Designing a minibinder against an ACT domain-containing protein

The starting design is an 81-residue minibinder that rests two helices and a strand against an ACT domain-containing protein from the PVC group.

Target: MSNALCSVVKGKQISVFLDDKPGTLANVAAVLGSHHINIYALSLAEGIGHGYVRLVVNKHDEARQILHDAGELVMERDVLLLELSNQPGSLGVIAQVLSEKGINLDYAYCAGGPSVDKGLIVIKVDDTDKALEVLSTTH

Starting design: SAAADAAQMKRLFREAAGGGVLISAELVDDDDPEPTSVLVRYRYRDDDDDDDDGAVRERVVDLRGLPPSLVRLIRSFLRAT

The two are predicted to dock like this:
Amino acid sequence: MSNALCSVVKGKQISVFLDDKPGTLANVAAVLGSHHINIYALSLAEGIGHGYVRLVVNKHDEARQILHDAGELVMERDVLLLELSNQPGSLGVIAQVLSEKGINLDYAYCAGGPSVDKGLIVIKVDDTDKALEVLSTTH
Amino acid sequence: SAAADAAQMKRLFREAAGGGVLISAELVDDDDPEPTSVLVRYRYRDDDDDDDDGAVRERVVDLRGLPPSLVRLIRSFLRAT
């Protein structure tokens, strides 16, 4: 029985293209903040001369529309939102379970600190519905 | 330039959405190391002026014939998402 996984639900992620001029992370955050949208988790990635930010927010459809209307290039992805206990190896157990069921884990990122008991983990997999079913039944 | 490629990518996806709202885009046949097609999902705006309930539509965008630097940028961004 996995005591690490407290909850798992399907959620949505916004991915925002960040060019090397306007549209920096600060501007994206300012636009969302001015519309009272909270960022639950974020992951910044970089490429050559450009960046990308992944966001999980409290008002997904509104945030996507706001960023789109501000001229940003945004993409939506299905993700799983996991609440895990902050114990060593918690993510590794989840990854192993998914691997045994033939589900590829594309990436994961965390929101939480070393002083909290539980953290939010965002995972992107190749089959979101199957992964949700697997993780929901693997208590 | 990198700025010109970014502007062209943004324009390409806006045009692919046909005046609607872009929702997502993904590389078709992700097993191919050099995919040439992008499946674009967008919210179609119906003829009602104030209706937000537009249908979700799909369109395939062909990358063949685009400048190589632009294709590399598109692939990099879509793989990052």

The binder's first helix brings A6, M9, K10 and F13 onto a largely nonpolar patch of the target's F17, L73 and M75, with K10 also forming a salt bridge to the target's D19. Its first strand pairs backbone to backbone, through I23, with the target's E76. Its second helix and tail cover the target's H50, Y52 and S15.

All structures and binding effects here are model predictions, and experiments might show otherwise. Each round makes replacements in the binder and compares the result with the incumbent, the best design so far.

1. What would you expect from L22G+E26D? Expect weaker binding. The binder's L22 lies against the target's M75, and glycine gives up that contact, while D26 gains a salt bridge to the target's R77. Lost packing and a floppier strand may outweigh the new charge pair, though the two effects cannot be separated.

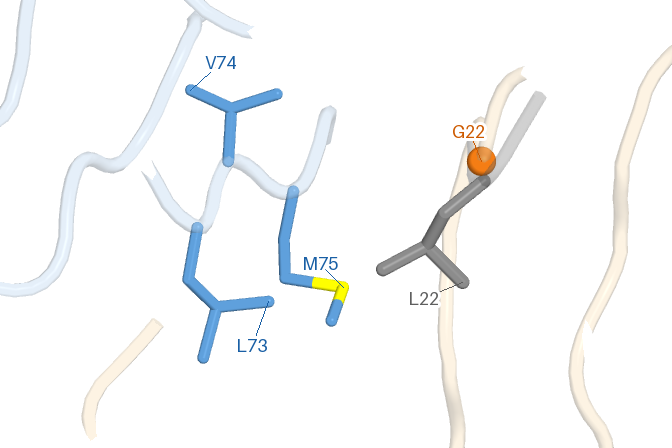
L22G near the target's L73, V74 and M75, with the old side chain gray, the new one orange and target residues blue. Throughout, dashed lines are the polar contacts of just the one model drawn; some don't hold up in repeat predictions, and the text doesn't count them.

2. Does R45Q improve complementarity with the target? No, predicted binding is about unchanged. In this pose, arginine and glutamine both merely graze the target's Q65, so there seems little to gain or lose.

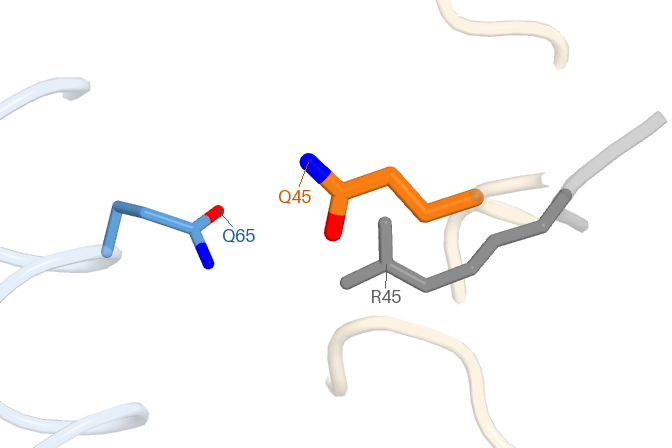
R45Q near the target's Q65.

3. What happens to binding with T81V? Very little, in the model. Valine adds nonpolar contact with the target's Y52 and M75 but loses threonine's hydrogen bonds to the target's R77, and the binder's S76 lets go of Y52. The gains and losses plausibly cancel.

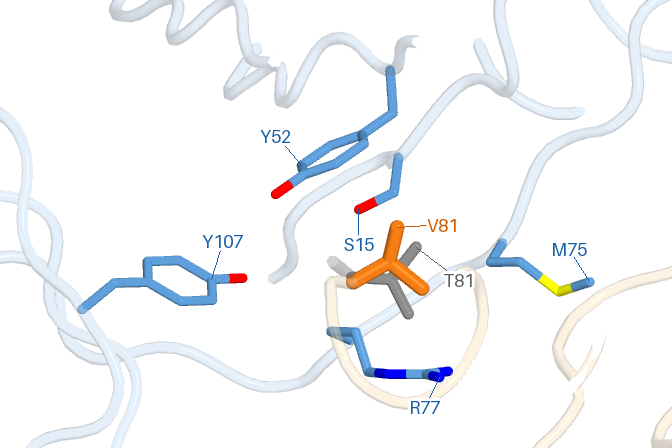
T81V with the target's S15, Y52, M75, R77 and Y107.

4. Compared with the incumbent, does V21K+A25E bind better? No, predicted binding declines sharply, and the model cannot place the binder reliably. In the incumbent, V21 rests on the target's H68 and A25 on its M75. Long, charged side chains may fit these sites poorly, but either replacement could be responsible.

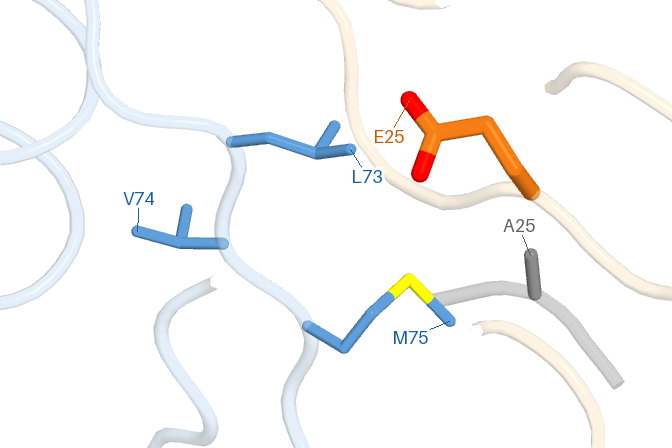
A25E near the target's L73, V74 and M75.

5. What should we expect from F13Q? Expect much weaker binding. The binder's phenylalanine spans the target's L73 and M75, whereas glutamine reaches only L73. The binder's K10 also loses its hold on the target's F17 and D19. This single replacement suggests that the aromatic ring both covers the nonpolar patch and keeps the first helix seated.

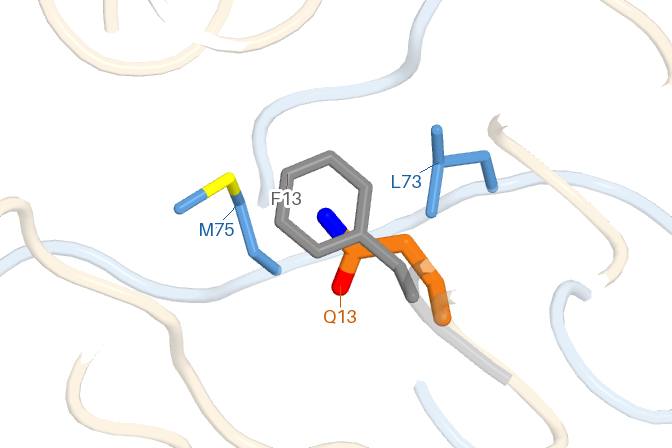
F13Q with the target's L73 and M75.

6. Does K10Y+V21N make a better fit? No, modelled binding worsens. Tyrosine trades lysine's contacts with the target's F17 and D19 for packing and a hydrogen bond at its G71. The binder's N21 hydrogen-bonds to the target's Q65 and H68 in place of valine's packing. These new bonds apparently fail to repay the lost salt bridge and nonpolar contact.

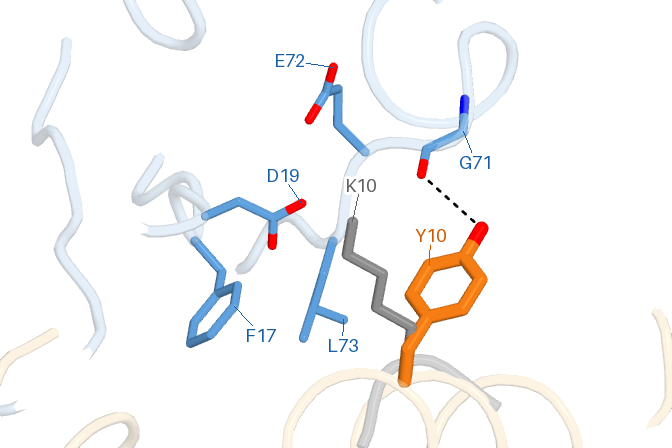
K10Y with the target's F17, D19, G71 and L73.

7. What happens if we go with T81I? Predicted binding improves, and this becomes the incumbent. Like valine, isoleucine touches the target's S15, Y52 and M75 and keeps the backbone hydrogen bond to its Y107, but it also packs against the target's R77. That extra reach may be what compensates for the hydrogen bonds lost from the binder's T81 and S76.

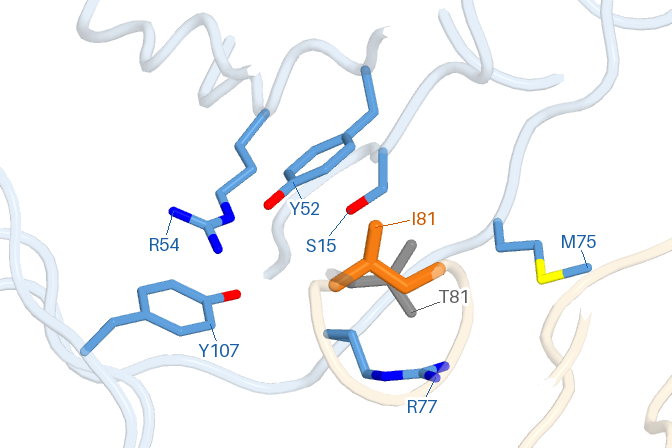
T81I with the target's S15, Y52, M75, R77 and Y107.

8. Has binding improved in the K10M+R45A version? No, it is predicted to decline. Methionine preserves the packing on the target's F17 and L73 but cannot pair with its D19. In the current incumbent, the binder's R45 forms a salt bridge with the target's D69, and alanine removes that too. Losing these charge pairs is the likely cost.

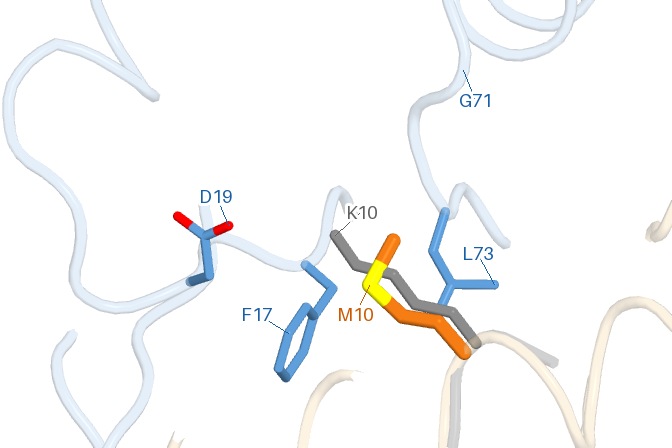
K10M with the target's F17, D19, G71 and L73.

9. What would you expect if S24E+R45M were applied? Weaker binding is the prediction. The binder's residue 24 moves from touching the target's E76 to a salt bridge with its R77, while M45 abandons the target's D69. The new bridge may be worth less than the old, or glutamate may sit uneasily near the acidic E76.

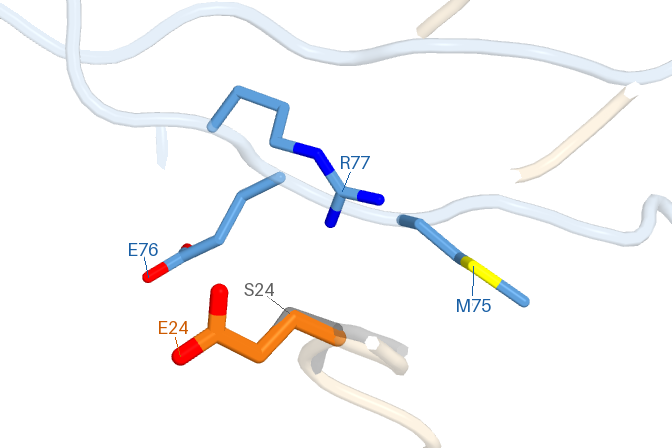
S24E with the target's M75, E76 and R77.

10. Does V21P+I81V improve complementarity? No, computed binding stays about level. Proline retains valine's contacts with the target's Q65 and H68, and the binder's L22 gains a backbone hydrogen bond to the target's R64. This may offset V81 withdrawing from the target's M75 and R77, or isoleucine's advantage may be modest.

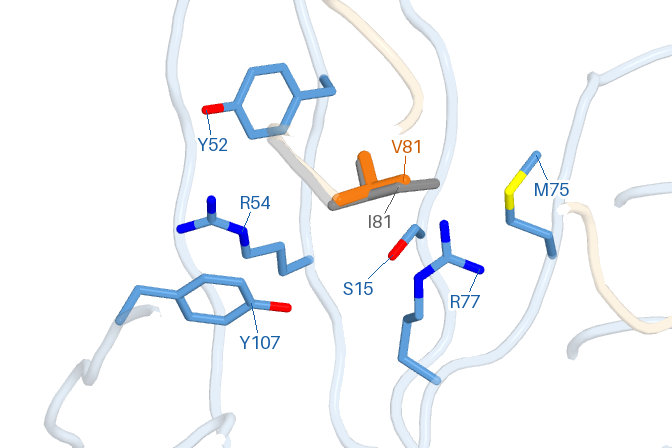
I81V with the target's S15, Y52, M75, R77 and Y107.

11. What does S24N+R43Q do to binding? It improves in the model, and both replacements join the incumbent. The binder's R43 sits near the target's R64, positive beside positive, and glutamine turns that encounter into a hydrogen bond. The binder's L22 also bonds to R64 through its backbone, while N24 touches the target's E76 as serine does. Relief of repulsion is a plausible explanation, though neither replacement is tested alone.

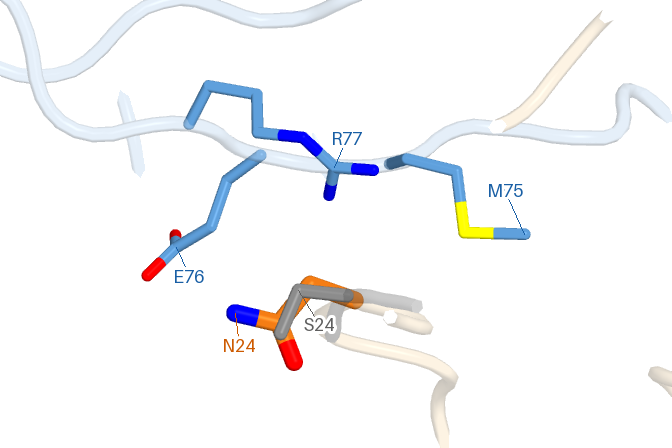
S24N with the target's M75, E76 and R77.

12. Does I23Y+N24K+Q43E+F77I bind better than the incumbent? No, predicted binding falls steeply. Y23 keeps the strand pairing, and K24 and E43 form salt bridges with the target's D78 and R64. However, the binder's I77 lacks phenylalanine's contact with the target's M75, its F13 slips off M75 too, and its G20 loses a hydrogen bond to the target's H68. Poorer packing may overwhelm the added charge pairs.

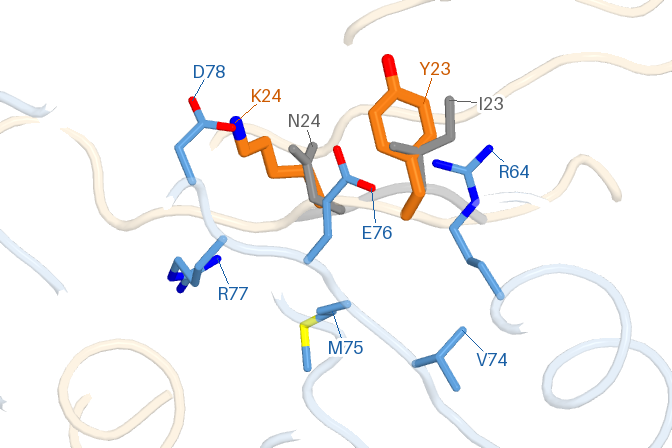
I23Y+N24K with the target's R64, M75, E76, R77 and D78.

13. What would you expect from R64T in the binder? Expect roughly unchanged binding. Neither side chain at this loop position keeps contact with the target, and a new hydrogen bond from the binder's Q43 to the target's Q65 brings no evident benefit.

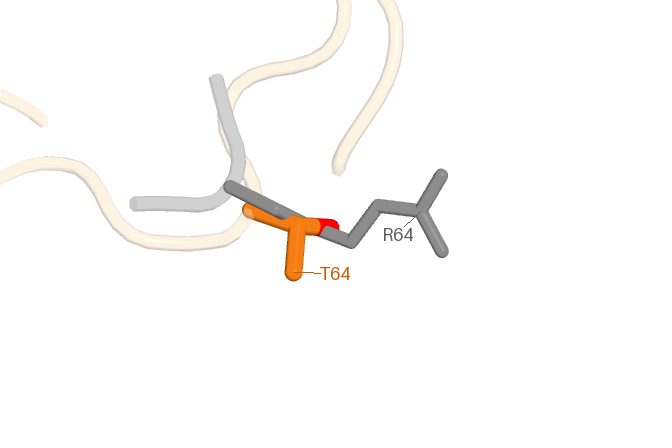
R64T, with no target residue close enough to draw.

14. Does F13L+V21A+F77P+A80M improve the fit? No, predicted binding is far worse, with no trustworthy bound arrangement. Both phenylalanines that cover the target's nonpolar patch are gone. Proline may also distort the second helix, and methionine may crowd the target's Y52, where the binder's A80 rests. The blame cannot be divided among them.

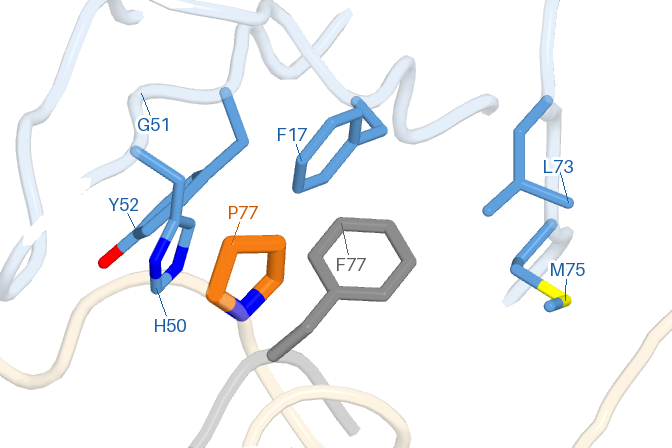
F77P laid onto the earlier design's pose, with the target's F17, H50, Y52, L73 and M75.

15. What happens with G20Y+N24V+A25W+S76L? Modelled binding gets much weaker. The binder's Y20 loses glycine's backbone hydrogen bond to the target's H68, V24 only skims the target's E76, and L76 hardly reaches its I48. W25 keeps alanine's contacts, but the binder's A6 and F13 leave the target's F17 and M75, respectively. The added bulk seems to shift the binder out of its seat.

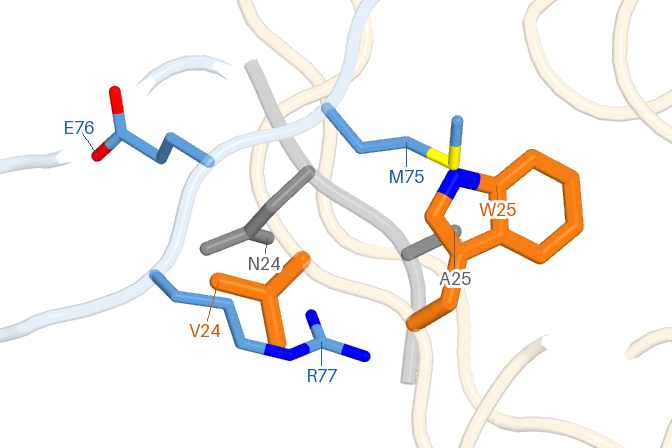
A25W+N24V with the target's M75, E76 and R77.

16. Is binding improved in the A55E version? No, it is predicted to be on a par. This binder loop position makes no lasting target contact with either residue, so the added charge probably just faces solvent.

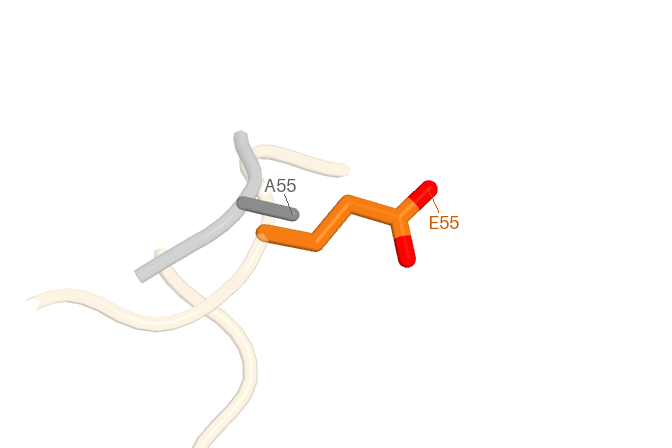
A55E, with no target residue close enough to draw.

17. What should we expect from A17V+E26D+P35A+S37R? Expect stronger binding, and all four are kept. The binder's D26 forms a salt bridge with the target's R77, which glutamate only brushes, and the binder's L78 now packs on the target's M75. V17 just reaches the target's H68, while A35 and R37 stay clear of the target. The same bridge appears in round 1, so it may help when L22 is intact, but the credit cannot be assigned to it alone.

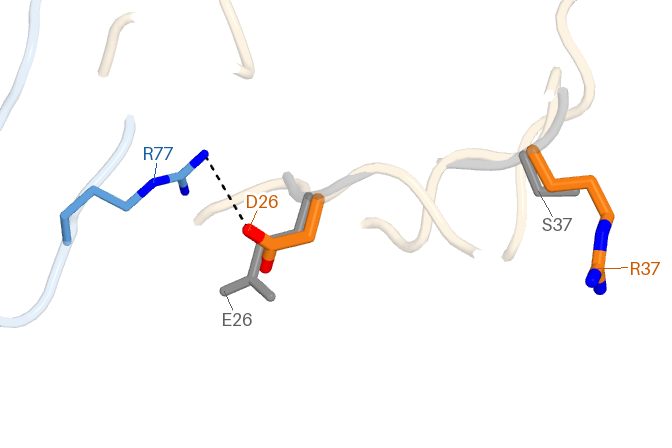
E26D+S37R with the target's R77.

The best design overall is that of round 17, carrying A17V+S24N+E26D+P35A+S37R+R43Q+T81I. It is predicted to bind far better than the start, and the model is confident of its interface.

Final design: SAAADAAQMKRLFREAVGGGVLINADLVDDDDPEATRVLVRYQYRDDDDDDDDGAVRERVVDLRGLPPSLVRLIRSFLRAI

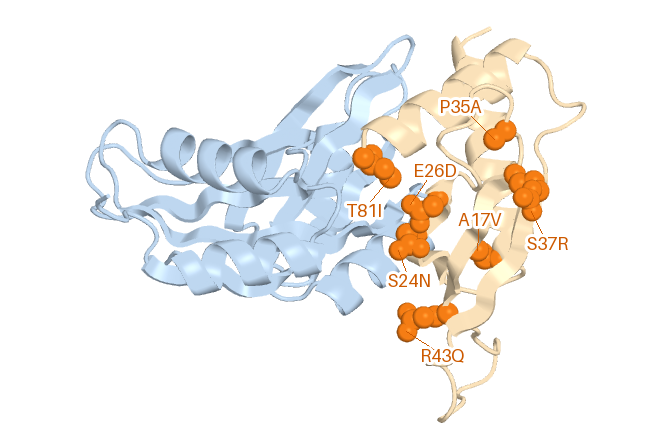
The whole final complex, with the target pale blue, the binder pale orange and side chains that differ from the start as orange spheres.

The predictions favor a binder that covers the target's F17, Y52, L73 and M75 with nonpolar side chains. The clearest single-replacement evidence supports phenylalanine at binder position 13 and isoleucine at 81. Combined replacements also argue for keeping F77 and L22, a compact nonpolar residue at 21, and the small G20, A25 and A80, with the first strand paired to the target's E76.

Around that center, the predictions favor matched polar partners: the binder's K10 with the target's D19, R45 with D69, D26 with R77, and neutral Q43 with R64. They discourage a polar residue at binder position 13, proline in the second helix, bulk or charge in the snug sites along the first strand, and salt bridges gained at the expense of packing. Binder loop positions 55 and 64 appear to matter little.